Scientist: The target is a STAS/SEC14 domain-containing protein from Mesonia, possibly a single domain of it: MPRTSPIIVISNEISTVEIYESYAISTITEGLALDHEHIDWFSDLFDKYYPNTKFGYIANRVNAYSINPLTYYRTAQYKNLSAFAIVCKSQRQKDMAFYEKRFYNKPFNVFMEIENAINWVEETI

The starting binder is a nanobody, numbered sequentially along its chain: EVQLVESGGGLVQPGGSLRLSCVGSGRGFRTFPVGWYRQAPGQEPEFLARIYSFGEIDYADSVKGRFTISRDLAKSTVYLQMDYLKPEDTAVYYCNADRLWTGYDAWGQGTQVTVSS

Predicted starting complex, target first:
Amino acid sequence: MPRTSPIIVISNEISTVEIYESYAISTITEGLALDHEHIDWFSDLFDKYYPNTKFGYIANRVNAYSINPLTYYRTAQYKNLSAFAIVCKSQRQKDMAFYEKRFYNKPFNVFMEIENAINWVEETI
Amino acid sequence: EVQLVESGGGLVQPGGSLRLSCVGSGRGFRTFPVGWYRQAPGQEPEFLARIYSFGEIDYADSVKGRFTISRDLAKSTVYLQMDYLKPEDTAVYYCNADRLWTGYDAWGQGTQVTVSS
């Protein structure tokens, strides 16, 4: 089944984000250390494109980056963010994602394939 | 803490133009959405335009086509170009740095725009 095209693609020094009707797919810049100020930037983007609708976020981990896991407590407070998915390229990335899951108290899952993440998000929201 | 200072207001004839400036300072200003509002005496504040750090823009229908918002990140300044001004545009104009999710907002002191012959 062909995947739809994104509504818009936003790129900056933090990420390339593909915006779809009910989910966003983000590819974080290589080597970035994500912290609270980066999460604020995502919040503005989500407020613009998902102001009144439940949506999912998919982190497509093509690049290596780190994240302060304490930021997940803040991310879980996003009103309409109903599903958080990580798409990994290796078992090592998957193990790290499961560690991160411990900090997030809403639906959160880890996948090896983007299509499985999309299907799960669409079922969960 | 974000601090905002508006400038560029003044007296202008109908059909004229003005360019307002909002200079921001403080931690994180570059990342905030920045908007312009106006308030005439005895009226509720009216949203005019907002620019996001990622370049997207919202306009109120009442000013679309006449007002243009822009941002110079290097100068920490957001501009509102106002063209074809009308007497009903007379108001105090405020800039605002706002992040809905956290409830944070900061307002400038305002700059008066008067459109009169």
């Amino acid at each position: 089944m062909p995947r739809t095209s994104p509504i818009i693609v936003i790129s900056n020094e933090i990420s390339t984000v593909e915006i779809y009707e009910s989910y966003a797919i983000s590819t974080i810049t290589e080597g970035l250390a994500l912290d609270h100020e980066h999460i604020d930037w995502f919040s503005d983007l989500f407020d613009k494109y998902y102001p009144n609708t439940k949506f999912g976020y998919i982190a497509n981990r093509v690049n290596a980056y780190s994240i302060n896991p304490l930021t997940y407590y803040r991310t879980a407070q996003y009103k309409n963010l109903s599903a958080f998915a990580i798409v990994c390229k290796s078992q090592r990335q998957k193990d790290m994602a499961f560690y991160e899951k411990r900090f997030y108290n809403k639906p959160f899952n880890v996948f090896m394939e983007i299509e499985n993440a999309i299907n799960w998000v669409e079922e969960t929201i | 803490e974000v601090q905002l200072v508006e400038s560029g207001g003044g007296l202008v004839q109908p059909g004229g133009s003005l360019r307002l400036s909002c200079v921001g300072s403080g931690r994180g200003f570059r990342t905030f959405p920045v908007g312009w509002y106006r308030q005439a005496p005895g009226q509720e504040p009216e949203f005019l335009a907002r620019i996001y750090s990622f370049g997207e823009i919202d306009y109120a229908d009442s000013v679309k086509g006449r007002f243009t918002i822009s941002r110079d990140l290097a100068k920490s300044t957001v501009y509102l170009q106002m063209d074809y001004l009308k007497p009903e545009d007379t108001a105090v104009y405020y800039c605002n740095a706002d992040r809905l999710w956290t409830g944070y907002d900061a307002w400038g002191q305002g700059t008066q725009v008067t459109v009169s012959s």

Colleague: Nothing here is measured; every structure and every effect on binding is a model's prediction.

Scientist: In the binder's CDR1, P33 rests against D44 on a target helix. Does P33A favour or disfavour binding?

Colleague: It strongly disfavours predicted binding, and the model cannot place the variant reliably. Proline's ring may provide both a snug contact and a stiff loop, which alanine would not preserve.

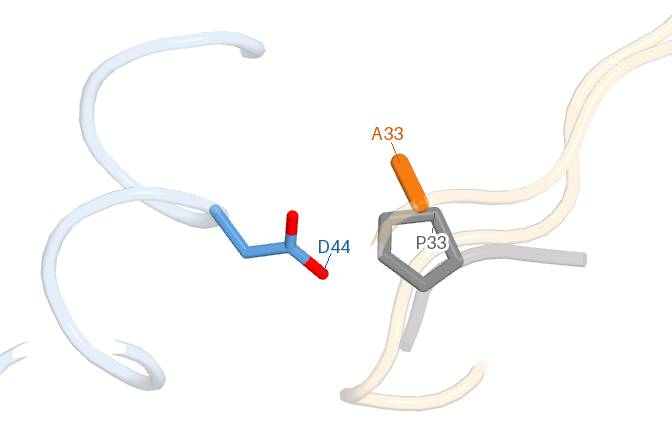
P33A beside target D44, with the old side chain gray, the new one orange and target residues blue. Here and below, any dashes link polar atoms that lie close in one sampled model; the discussion ignores those that don't recur across predictions.

Scientist: Binder R99, in CDR3, lies against target D40 and D44 and forms salt bridges with both. Does R99V tighten or loosen the modelled complex?

Colleague: It loosens it greatly, leaving no dependable pose. Short, uncharged valine presumably cannot reach or neutralise these acidic side chains.

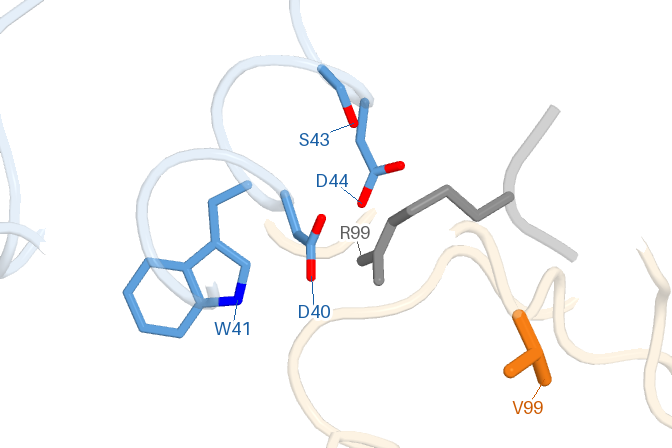
R99V laid onto the earlier design's pose, with target D40, W41, S43 and D44.

Scientist: What happens if that same arginine, paired with the target's aspartates, becomes lysine, R99K?

Colleague: Predicted binding deteriorates sharply, with no clear docking position. Positive charge alone seems insufficient. Arginine's broad, flat tip can donate hydrogen bonds across neighbouring carboxylates in a way that lysine's compact tip cannot easily copy.

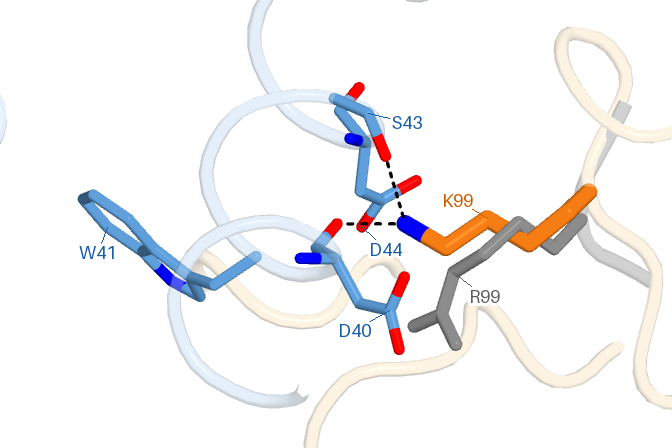
R99K with target D40, W41, S43 and D44.

Scientist: Next along CDR3, L100 only grazes target D47. True or false: L100R changes binding very little.

Colleague: False; predicted binding improves, and this becomes the running best. R100 now lies against D47. A long, positive side chain plausibly suits this acidic helix face better than leucine, although no salt bridge is modelled.

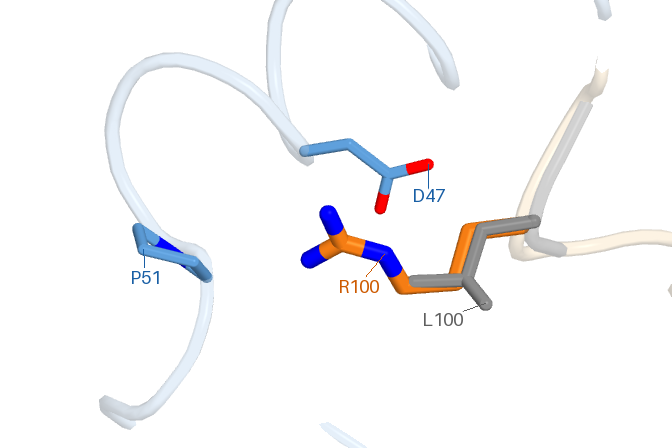
L100R with target D47 and P51.

Scientist: Now I57Q with R99K. Binder I57, in CDR2, brushes target K48, while R99 bridges to D40 and D44. Does the pair favour or disfavour binding?

Colleague: The prediction strongly disfavours it and offers no trustworthy arrangement. R99K was already damaging alone, so it could explain everything, and we learn little about glutamine at 57.

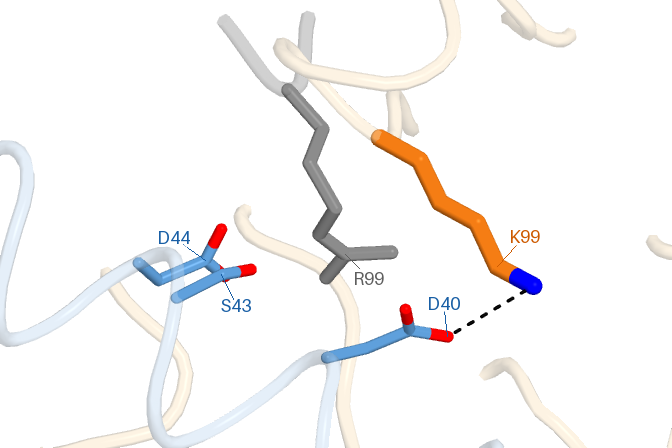
The R99K change of this variant, with target D40, S43 and D44.

Scientist: Take Y52W with E56R, both in CDR2. Y52 leans on target K48, and E56 lightly touches target I8, I10, K48 and Y49. Is the modelled complex tighter or looser?

Colleague: Much looser, with the binder's position uncertain. Tryptophan may be too bulky, or reversing the charge at 56 may repel K48. This variant cannot separate the two.

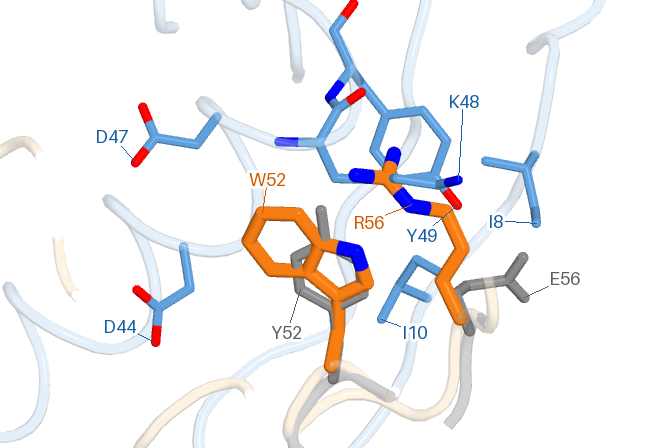
Y52W and E56R laid onto the earlier design's pose, with target I8, I10, D44, D47, K48 and Y49.

Scientist: Binder R30, in CDR1, has no lasting contact with the target, and I57 just skims target K48. What happens with R30G plus I57T?

Colleague: Binding probably deteriorates a great deal, as the model finds no convincing complex. Such sparse contacts don't explain the loss, and neither change can be singled out.

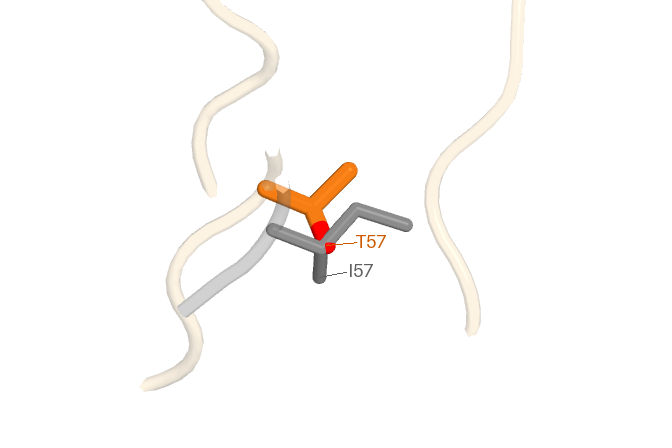
The I57T change of this variant, with no target residue close enough to draw.

Scientist: Binder F54, in CDR2, nestles among target I10, W41, D44, L45 and K48, and R99 still pairs with the aspartates. True or false: F54Y with R99K changes binding very little.

Colleague: False; predicted binding falls steeply, and no pose is reliable. Tyrosine's hydroxyl might fit awkwardly in that largely hydrophobic patch, but R99K is enough to account for the result.

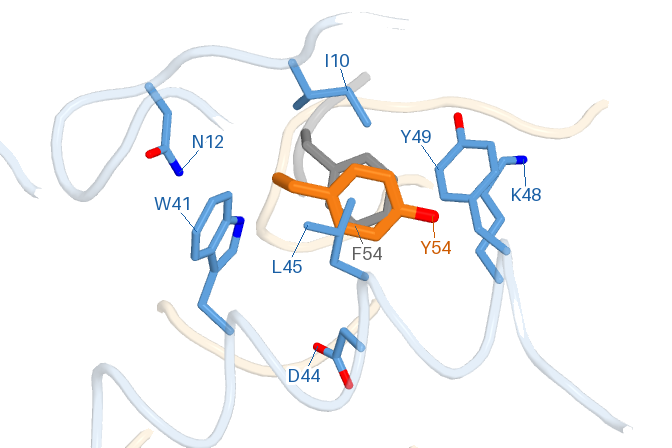
The F54Y change of this variant, with target I10, W41, D44, L45 and K48 among the residues drawn.

Scientist: How about Y52Q with R99F, replacing the ring against target K48 and the arginine against D40 and D44? Favourable or unfavourable?

Colleague: Highly unfavourable in the model, which settles on no binding mode. Phenylalanine cannot form salt bridges, and glutamine gives up the aromatic face beside the lysine. Either loss could contribute.

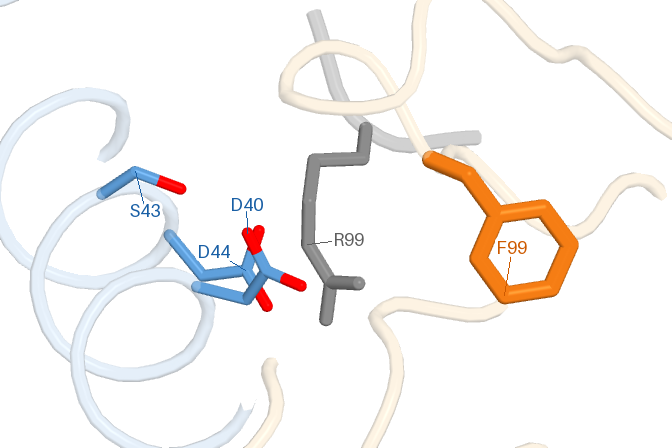
The R99F change of this variant, laid onto the earlier design's pose, with target D40, S43 and D44.

Scientist: In CDR3, T102 makes glancing contact with target D40 and R74. Does T102R tighten or loosen the computed complex?

Colleague: It loosens it severely, and the placement becomes doubtful. Although D40 is acidic, the new arginine would also approach the target's R74, so repulsion or crowding is a plausible cause.

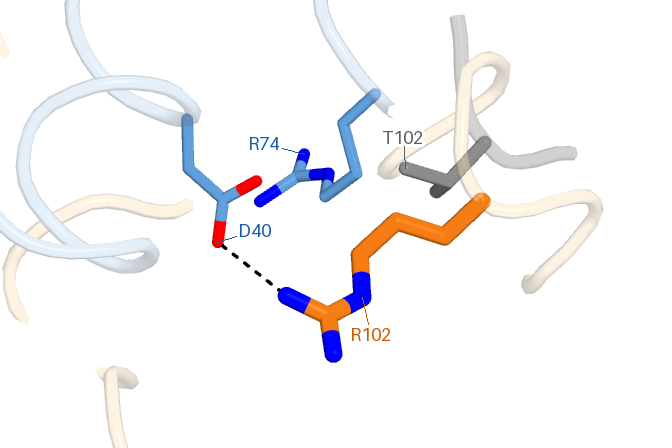
T102R with target D40 and R74.

Scientist: Its neighbour W101 sits against target I39, S43, R74, T75 and Y78. What happens to binding with W101F?

Colleague: It probably improves, and the variant becomes the running best, keeping R100. F101 retains S43, R74 and Y78, loses I39 and T75, and gains Q77. The smaller ring may settle more comfortably between the helices and the loop bearing Y78.

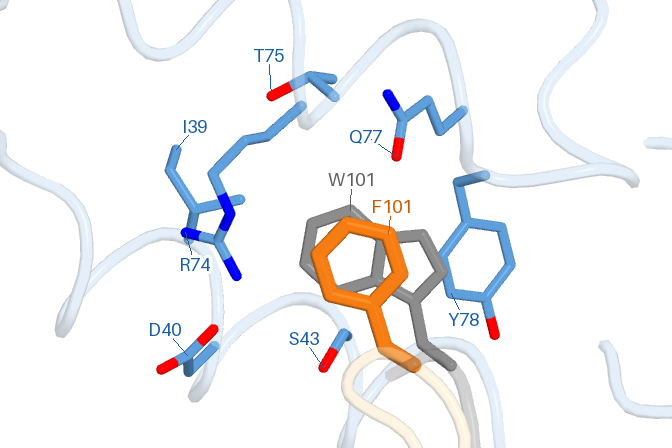
W101F with target I39, S43, R74, T75, Q77 and Y78 among the residues drawn.

Scientist: Consider R30G alone, at a binder position with no persistent target contact. True or false: it changes binding very little.

Colleague: False; predicted binding deteriorates badly, without a credible pose. No lost contact explains this. Glycine could make CDR1 more flexible in this particular design, but that is conjecture.

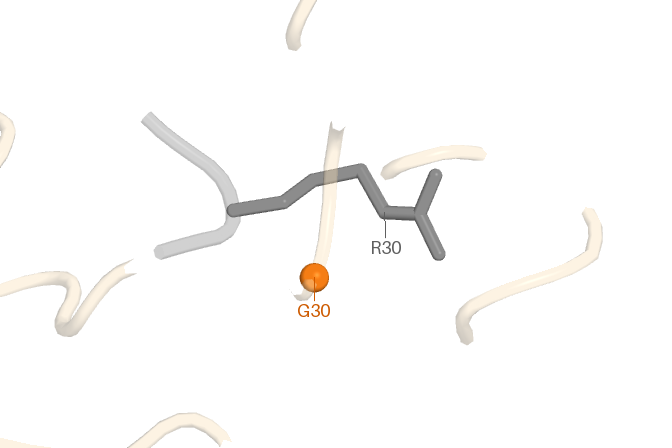
R30G, with no target residue close enough to draw.

Scientist: Back to binder Y52, lying against target K48. Does Y52I favour or disfavour binding?

Colleague: It heavily disfavours predicted binding, and the binder has no well-defined position. This time the change stands alone, so hydrophobicity seems inadequate. Tyrosine's flat ring may fit the lysine in a way that branched isoleucine cannot, and the earlier tryptophan and glutamine variants are consistent with a need for that particular shape.

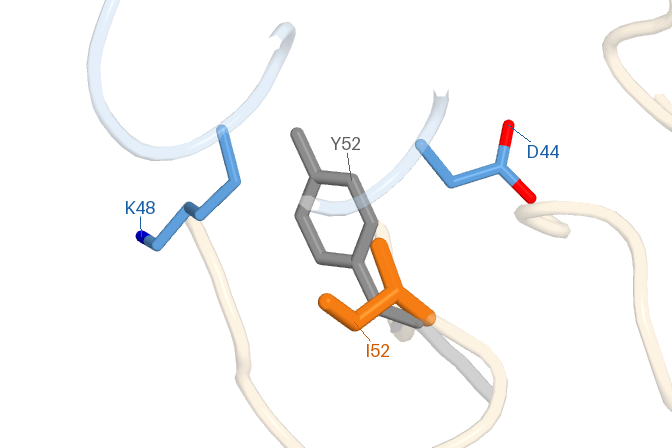
Y52I laid onto the earlier design's pose, with target D44 and K48.

Scientist: Next is F54K with R99H. F54 occupies the patch around target I10, W41 and L45, while R99 now touches D40 and forms a salt bridge with D44. Tighter or looser?

Colleague: The modelled complex is far looser and its geometry unresolved. Lysine would bring charge into a greasy patch near target K48, and histidine is shorter than arginine and mostly neutral. Both are plausible liabilities, but their shares are unknown.

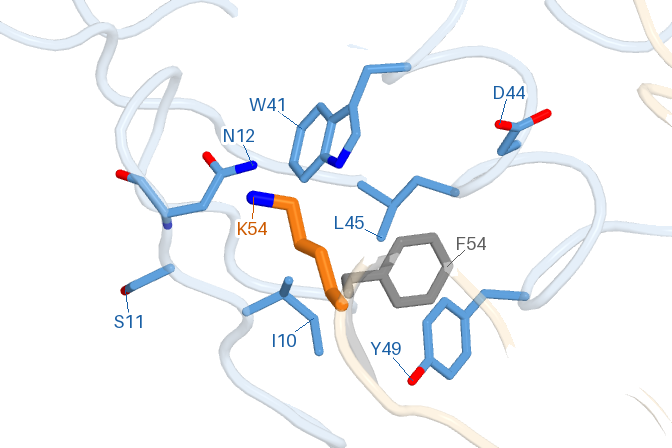
The F54K change of this variant, laid onto the earlier design's pose, with target I10, W41, D44, L45 and Y49 among the residues drawn.

Scientist: Binder F32, in CDR1, makes no consistent target contact, and I57 is only just in reach of target K48. What happens with F32L plus I57T?

Colleague: Binding probably improves, and both changes join the running best. L32 still has no regular contact, while T57 makes a backbone hydrogen bond to K48. The pair may subtly reposition the loops, but neither change earns the credit alone. I57T also appeared in the poor variant with R30G, so its surroundings seem to matter.

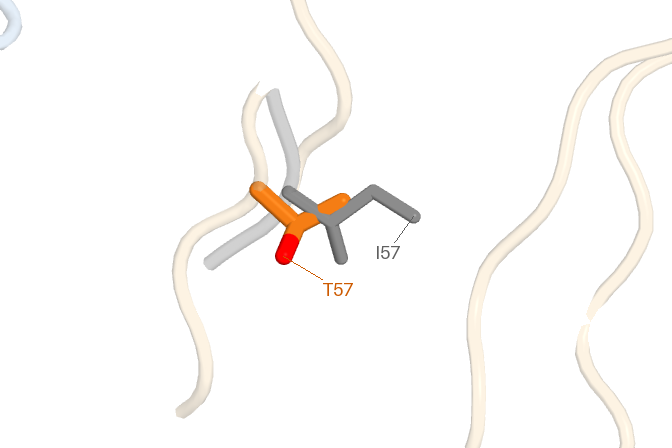
The I57T change of this variant, with no target residue close enough to draw.

Scientist: On this new background, R30 still forms no stable contact with the target. True or false: R30G changes binding very little.

Colleague: True; predicted binding stays about level, and G30 makes no sustained contact either. The running best keeps R30. The same change was very costly before F32L and I57T were both present, which the contacts don't explain. Its effect may depend on the rest of the loop, or the earlier predictions may have been fragile.

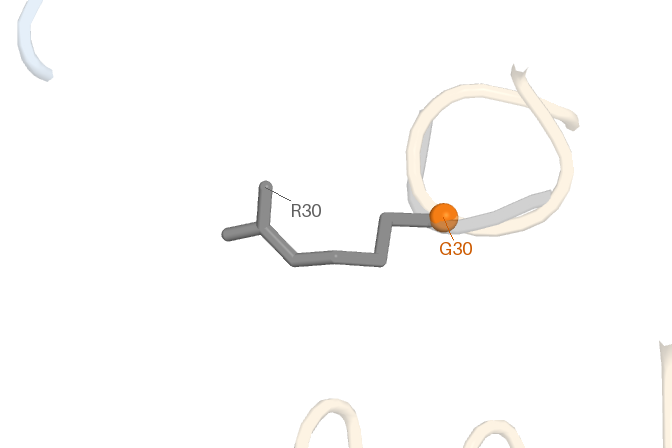
R30G in the design carrying L32 and T57, with no target residue close enough to draw.

Scientist: Which design is best overall?

Colleague: The one carrying F32L, I57T, L100R and W101F. It is predicted to bind far better than the start, with a confidently modelled interface. Its sequence is: EVQLVESGGGLVQPGGSLRLSCVGSGRGFRTLPVGWYRQAPGQEPEFLARIYSFGETDYADSVKGRFTISRDLAKSTVYLQMDYLKPEDTAVYYCNADRRFTGYDAWGQGTQVTVSS

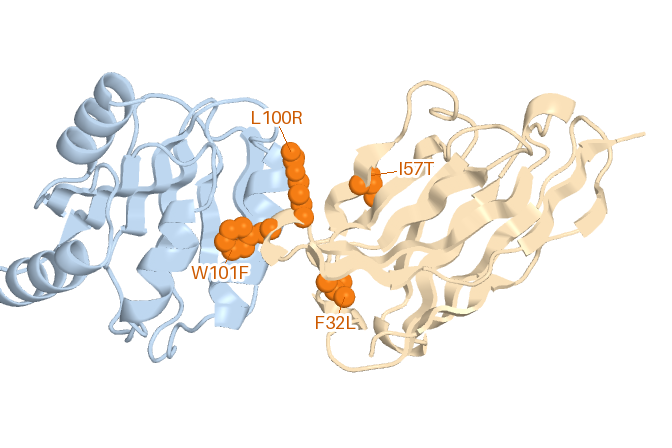
The whole final complex, with the target pale blue, the binder pale orange and the side chains that differ from the start as orange spheres.

Scientist: So what does this target want from a binder?

Colleague: The predictions favour arginines facing its acidic helix: binder R99 at target D40 and D44, and R100 against D47. Proline at binder position 33 also seems important beside D44. At 101, they prefer phenylalanine to tryptophan against target S43, R74, Q77 and Y78.

CDR2 carries the rest. Target K48 meets the ring of binder Y52, a salt bridge from D58 and a backbone hydrogen bond with T57. Binder S53 and E56 form hydrogen bonds to target W41 and Y49, respectively. F54 covers the hydrophobic patch at target I10, W41 and L45, although it is never changed alone, so the case for keeping it rests mainly on its contacts.

The predictions argue against replacing R99, even with lysine, against alanine at 33 or isoleucine at 52, and against arginine at 102, near the target's R74. They also suggest caution with binder positions such as 30, where a change can matter even without a steady contact.